# Tuning a minibinder along the sheet edge of a bacterial acyl-CoA thioesterase

A tyrosine marked this site on the target, a bacterial acyl-CoA thioesterase. It sat at the end of a β-strand beside a helix, offering a backbone to pair with, a ring to lean against and a hydroxyl for hydrogen bonding.

Target sequence: MVTTTTNLIVRYAETDAQGVVHHANYLVWFEEARSDFLRQQGLAYSDMERDGFYVVVSEVAATYRAPAFYEDRICIETTLAKARSRLLEFTYRIRNSDAKLLVEGRTRHIVVGADKRPVSLPKPVLEKLLAARP

Starting minibinder, 82 residues: MKLPIFSRDIRFTHDGETLVAELTVTQLGDDEYELRARWDPPVSIRIRLRFPYPPKDDDPDELEEVLEDIAEKNLRAVLDLR

Predicted structure:
């Protein structure tokens, strides 16, 4: 099982007047972490889209357990939980510098072509993703 | 058995189109809520949150407004993601 770690420091623009991270911002962090995971597998989003296929979010689940604050050091662990020819699922765990679990997440993705119709992942891409699972 | 504490349609504009999502909110514990929303084309979100700063003064309308705002902001974010 491959787990990617993405580290960031909470930016001012990501917080409200009291320094608390906006709830929707965690979804942006999921995307950043997912992109990092794929890049480490040699599968950057920009390359896939240049090749004519798009990985599109169809479901998001998030459990917000505790807030993050401006300038917190954030660690995101991302795992590819499922990979099929037209479906990917990722899970996320977000912790602060005290290793406190702040957020758990899951995203489900379908694969579409430039015409927005469902397509299968190219075989070499699917093979890389299957190898990134345990 | 957990029943929804409220359900309603939320309406918002994205890229010049008006979208309508059906929001259902269930209370899972004293300070824990589950927000479920779905719109067409079928994309869904399920958000479970522990809410450490409940609204003051036992005003149920204030709580609903906060939970609805959280749901709308998450829906908007999903539409902009890859």
């Amino acid at each position: 099982m491959v787990t990617t770690t993405t580290n960031l420091i909470v930016r001012y623009a990501e917080t409200d007047a009291q320094g608390v991270v906006h709830h929707a911002n965690y979804l942006v962090w999921f995307e950043e972490a997912r992109s990092d995971f794929l890049r480490q597998q040699g599968l950057a989003y920009s390359d896939m889209e240049r090749d004519g296929f798009y990985v599109v979010v169809s479901e998001v689940a998030a459990t917000y357990r505790a807030p993050a604050f401006y300038e917190d050091r954030i660690c995101i662990e991302t795992t590819l939980a499922k990979a099929r020819s037209r479906l990917l699922e990722f899970t996320y765990r977000i912790r602060n510098s005290d290793a406190k679990l702040l957020v758990e997440g899951r995203t489900r993705h379908i694969v579409v072509g430039a015409d927005k119709r469902p397509v299968s992942l190219p075989k070499p891409v699917l093979e890389k993703l299957l190898a990134a699972r345990p | 058995m957990k029943l929804p504490i409220f359900s309603r349609d939320i309406r918002f504009t994205h890229d010049g189109e008006t979208l309508v999502a059906e929001l259902t909110v269930t209370q899972l514990g004293d300070d824990e809520y589950e927000l479920r929303a779905r719109w067409d084309p079928p994309v869904s979100i399920r958000i479970r949150l522990r809410f450490p700063y409940p609204p003051k003064d036992d005003d149920p309308d204030e709580l609903e407004e906060v939970l609805e705002d959280i749901a709308e902001k998450n829906l908007r974010a999903v539409l902009d993601l890859r």

All structures and binding changes here were computed by a model, and none was measured.

That tyrosine was Y64. The binder's fourth strand paired with the target strand from S58 to Y64, while its helix lay against target H23, A24, L27, V57 and V60. Its tail, L81 and R82, reached along to target E31, R34 and E49. Each mutant was built on the best design so far, the baseline, and compared with it.

## The pairing strand and the helix beside it

With S44→E in the fourth strand, the binder was predicted to bind worse. S44 had made backbone hydrogen bonds to target S58 and V60, and the mutant could not be placed reliably. Repulsion from target E59 may have contributed in this setting, but there were no dependable contacts to check.

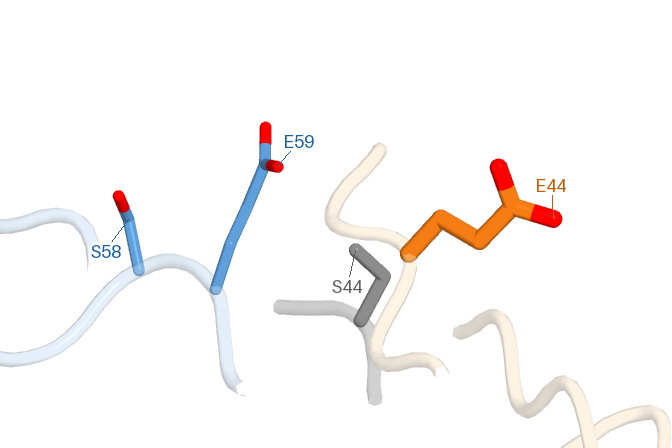
S44→E overlaid on the earlier pose near target S58 and E59, with the old side chain gray, the new one orange and target residues blue. Dashes in these pictures mark polar contacts in a single prediction; a bond that most other predictions lack is treated as absent in the text.

Combining I47→Y and L49→I in the strand with N74→T in the helix left predicted binding about the same. Y47 spread beyond target Y64 to L27 and V60 through A62, and I49 added target H23. However, T74 lost the asparagine's hydrogen bond to Y64 and its contact with A24, so gains and losses may have cancelled.

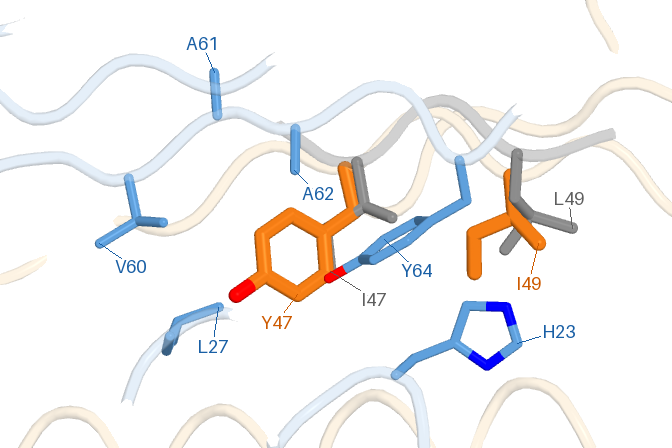
I47→Y and L49→I among target H23, L27, V60, A61, A62 and Y64.

S44→L made no real difference to predicted binding. The leucine only grazed target S58, the serine's backbone bonds disappeared, and binder V78 left target V60. Pairing at this end of the strand therefore seemed dispensable.

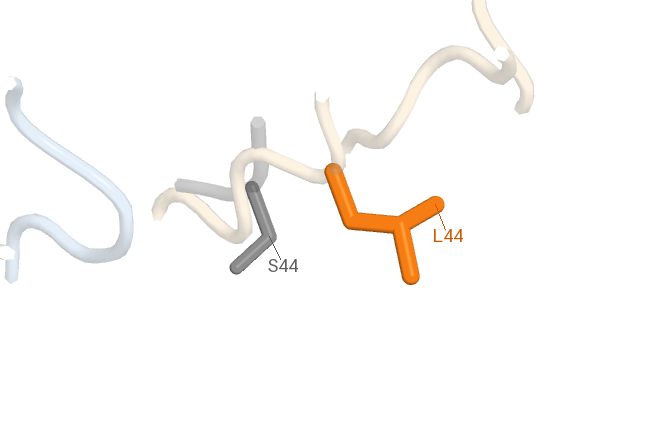
S44→L, with the old binder overlaid on the new pose.

A mutant carrying S44→E, R46→K and the helix substitution A77→I was predicted to bind much like the baseline. K46 formed a salt bridge with target E59, and I77 touched target A24 and V28 where alanine had met L27, but several backbone bonds were lost. The companions apparently offset the cost of E44, though neither was tested alone.

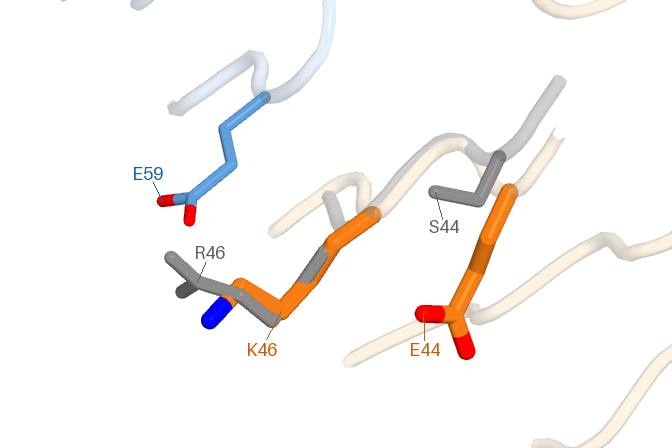
R46→K and S44→E near target E59, with the old binder overlaid on the new pose.

R46→Y, N74→D and V78→W together were predicted to bind worse, and no trustworthy pose emerged. Tryptophan may have been too large for the valine's place against target V57 and V60, or aspartate may have put an unwelcome charge beside target A24 and L27.

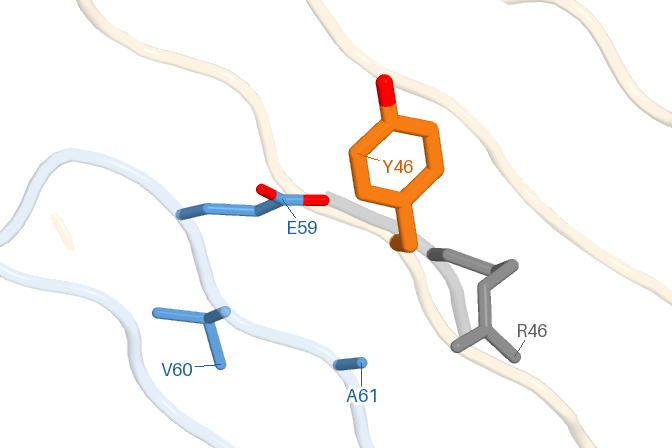
R46→Y beside target E59, V60 and A61.

Predicted binding also worsened with S44→M, R48→N and V78→W. R48 had paired with target A62 and Y64 and rested on T63, but the mutant's placement was uncertain. Sharing W78 with the previous mutant cast suspicion on that bulky ring without isolating it.

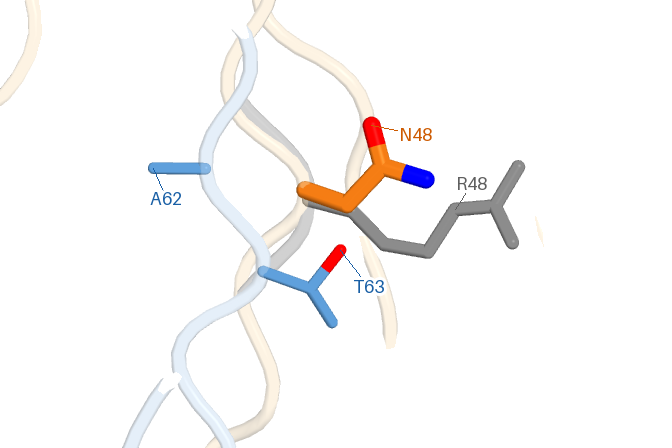
R48→N beside target A62 and T63.

## Around target Y64 and L27

The helix substitution N74→H was predicted to bind better and became the baseline. Histidine kept the hydrogen bond to target Y64 and the contacts with A24 and L27, while adding packing against H23 and Y64 itself. Its ring probably helped by combining a polar group with a broad, flat face. The gain came even though binder R50 lost its backbone bond to Y64 and binder R46 now sat near the like-charged target R106.

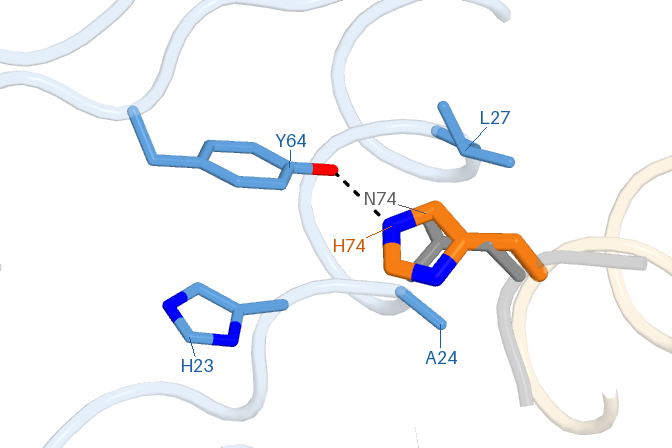
N74→H among target H23, A24, L27 and Y64.

One turn along the helix, A77→R left predicted binding essentially unchanged. Arginine kept target L27 and added V28, presumably through its hydrocarbon stem, while binder L81 lost target V57. There seemed to be room here, but little reward for filling it.

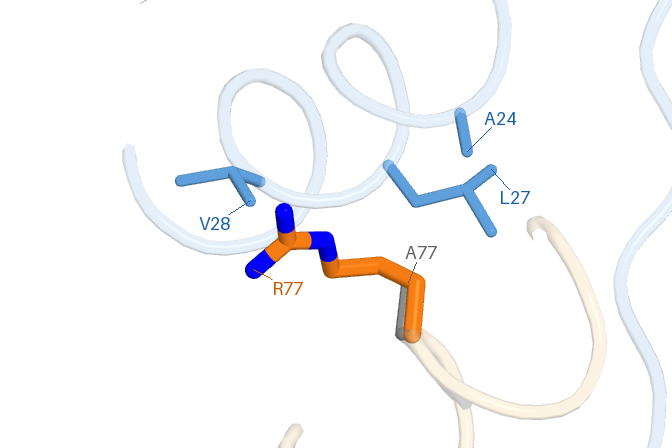
A77→R near target A24, L27 and V28.

The strand double mutant R46→E and R48→T was predicted to bind about as well as the baseline. It removed the positive charge near target R106, and binder R50 regained its bond to Y64. Against that, each substituted residue lost a backbone bond, and their packing on target A61 and T63 disappeared, plausibly an even trade.

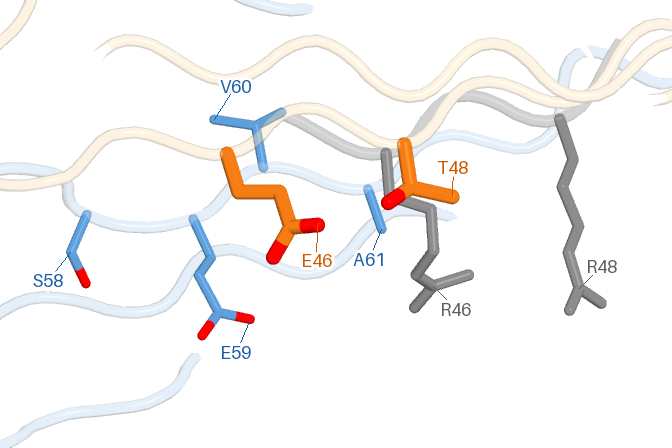
R46→E and R48→T along target S58 to A61, with the old binder overlaid on the new pose.

## The tail and the strand's inward face

In the tail, L81→M with R82→K produced no clear change in predicted binding. Methionine covered target L27, E31 and V57 just as leucine had. Lysine added a salt bridge to target E49 and kept the contact with Y45 and the hydrogen bonds to E31 and R34. Those bonds used the binder's backbone, which may explain why the side chain could be exchanged.

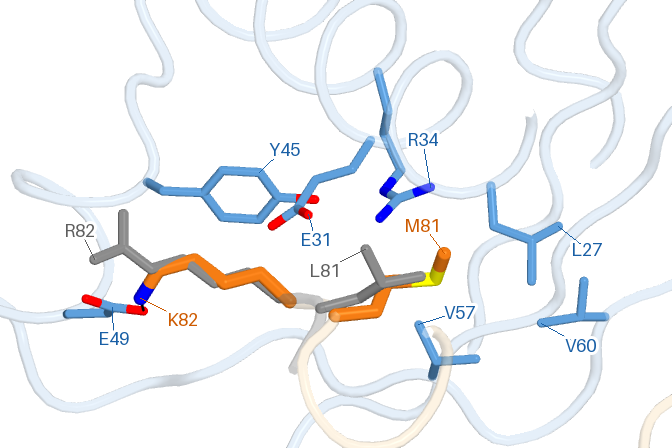
L81→M and R82→K with target L27, E31, R34, Y45, E49, V57 and V60.

When R82→K came with the reversion H74→N, the mutant was predicted to bind far worse. N74 still hydrogen-bonded to target Y64 but no longer packed against it or H23, and K82 traded target Y45 for the E49 salt bridge. Since K82 had been tolerated alongside M81, losing the histidine ring was the likelier cause.

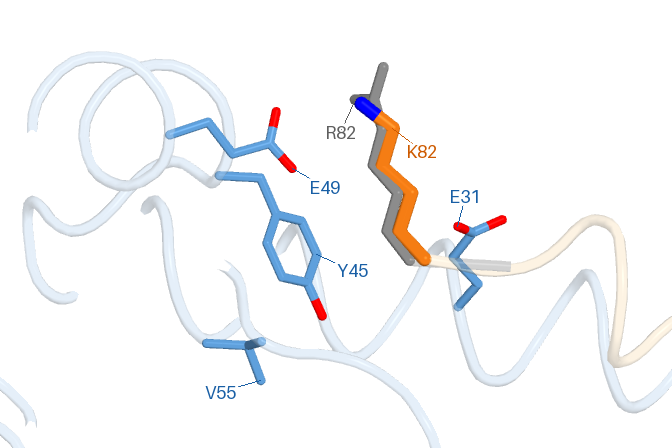
R82→K near target E31, Y45, E49 and V55.

I47→N, I70→L and R82→F, spanning strand, helix and tail, were predicted to bind far worse. I47 had rested on target A62 and Y64, I70 had brushed H23, and R82 had lain against Y45. Making position 47 polar could have spoiled a hydrophobic contact, but without a credible pose the cause stayed open.

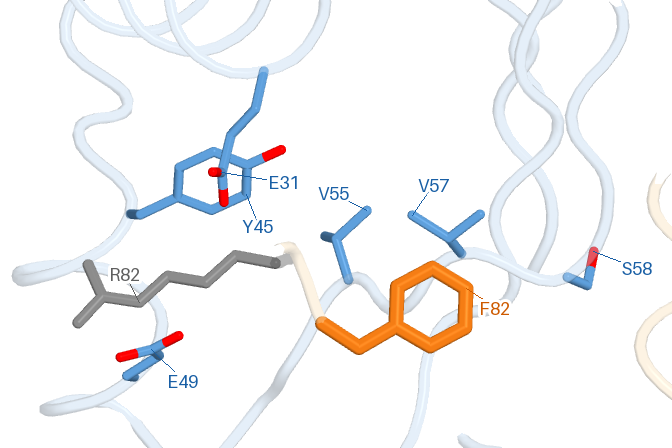
R82→F overlaid on the earlier pose, near target E31, Y45, E49, V55, V57 and S58.

I47→H alone was also predicted to bind far worse, again with no reliable placement. This isolated position 47 as sensitive. Tyrosine had been tolerated there in an earlier combination, so histidine's polarity seemed a better explanation than its size.

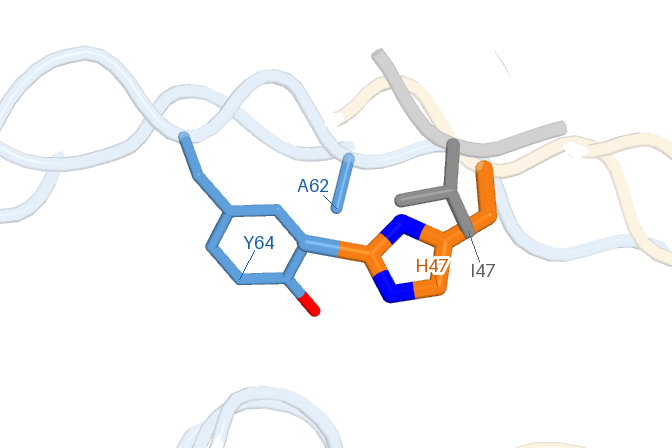
I47→H beside target A62 and Y64.

## Around target V60

V43→N in the strand, Y53→T in the following loop and V78→L in the helix were together predicted to bind better, and all were carried forward. V43 had skimmed target V57 and S58, and Y53 target V20, whereas neither replacement held a steady contact. L78 kept target V60 and exchanged V57 for L27.

The pose also shifted, sliding the strand pairing by two residues. Binder R46 took over S44's backbone bonds to target S58 and V60 and formed a salt bridge with E59, while R48 now paired with V60 and A62. Because side chains alternate between the faces of a strand, such a slide keeps each on its original face. The new alignment may have fitted better, but no single substitution could be credited.

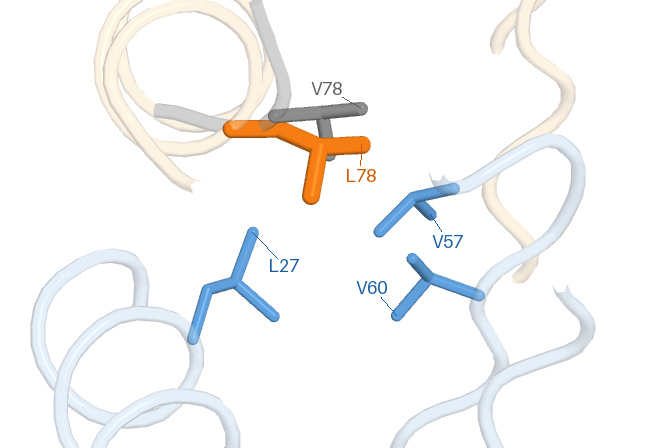
V78→L among target L27, V57 and V60.

R48→W with the reversion L78→V was predicted to bind better, making this mutant the baseline. W48 kept the backbone bonds to target V60 and A62 and extended its packing from A61 to E59, while binder R46 lost its salt bridge. V78 returned to target V57 and V60. The broad indole covering the target strand was a plausible source of the gain, though the valine may have helped too.

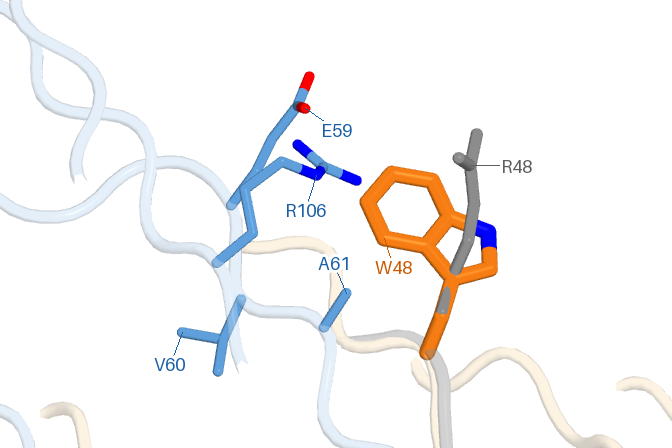
R48→W with target E59, V60, A61 and R106.

Pairing V20→T in the binder's second strand with I47→H gave a mutant predicted to bind far worse. Binder position 20 had no lasting target contact before or after. H47 touched target V60, as I47 did in the shifted pose, but binder V78 lost its hold on that residue.

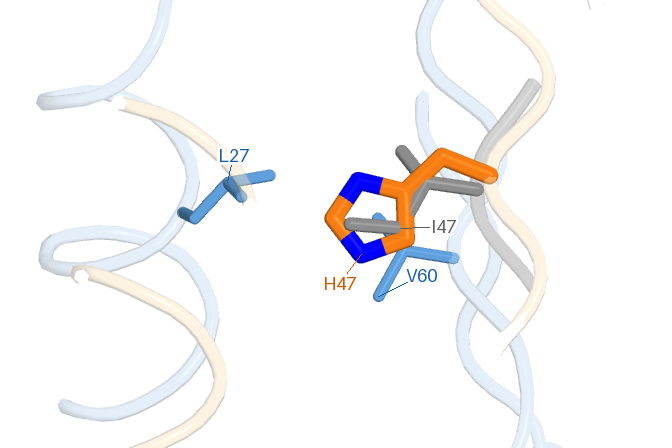
I47→H near target L27 and V60.

On its own in this baseline, I47→H was again predicted to bind far worse, so the drop did not require V20→T. Once more H47 met target V60 while binder V78 lost it. A polar ring probably disturbed the hydrophobic cluster where the binder's strand and helix met the target.

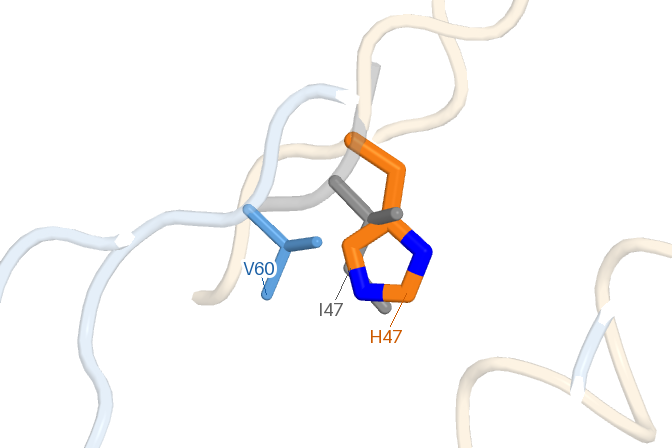
I47→H beside target V60.

## The loops at either end of the interface

L49→V in the strand, P52→M in the following loop and L81→S in the tail were predicted to bind worse. V49 kept target Y64, and M52 added target T63 and a backbone bond to Y64 to the proline's contacts. Serine, however, gave up the leucine's packing on target L27, V28 and E31 and only brushed V56.

The pose moved, bringing binder V66 and I70 onto the target helix, while H74 lost H23, A24 and its hydrogen bond to Y64. Removing the leucine may have unseated the helix, although that substitution was not isolated.

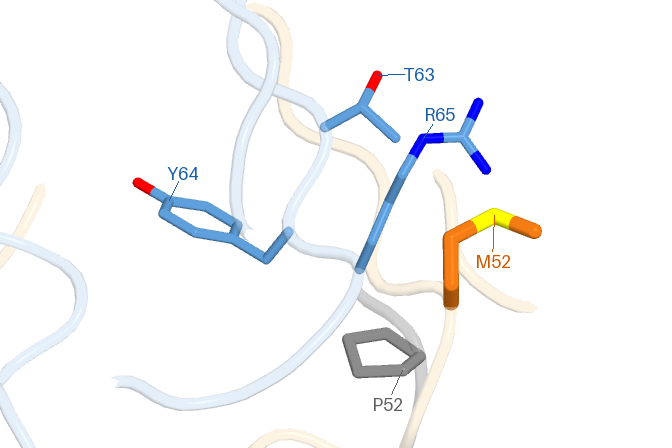
P52→M beside target T63, Y64 and R65.

## The whole interface

The best design came from the R48→W and L78→V mutant. It differed from the start by V43→N, R48→W, Y53→T and N74→H, and was predicted to bind far better, with a confidently modelled interface.

Final sequence: MKLPIFSRDIRFTHDGETLVAELTVTQLGDDEYELRARWDPPNSIRIWLRFPTPPKDDDPDELEEVLEDIAEKHLRAVLDLR

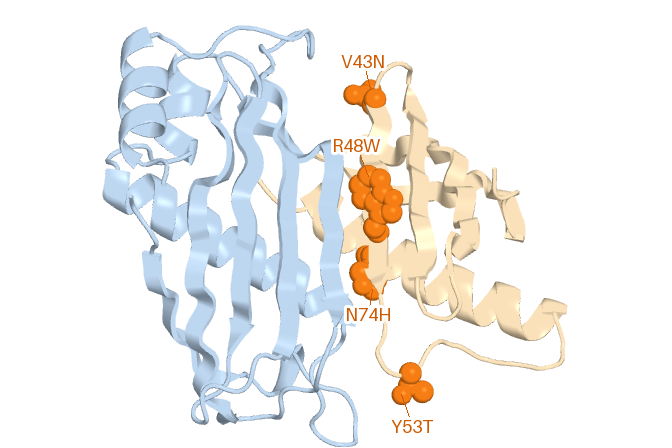
The final complex, with the target pale blue, the binder pale orange and side chains that differ from the start as orange spheres.

The predictions favored a binder strand paired along target S58, V60, A62 and Y64 through the backbones of R46, W48 and R50, with the tryptophan covering target E59 and A61. Hydrophobic side chains supported that pairing: binder I47 and V78 met target V60, while L49, F51 and P52 gathered around target Y64.

On the binder's helix, the clearest preference was for histidine at 74, which both hydrogen-bonded to target Y64 and packed against H23, A24 and L27. In the tail, leucine or methionine suited position 81, and arginine or lysine appeared acceptable at 82. Larger side chains at 77 and added salt bridges brought no consistent predicted gain.

The predictions argued most firmly against histidine at binder position 47. Asparagine at 47, tryptophan at 78 and serine at 81 also looked worth avoiding, though each was seen only alongside other substitutions.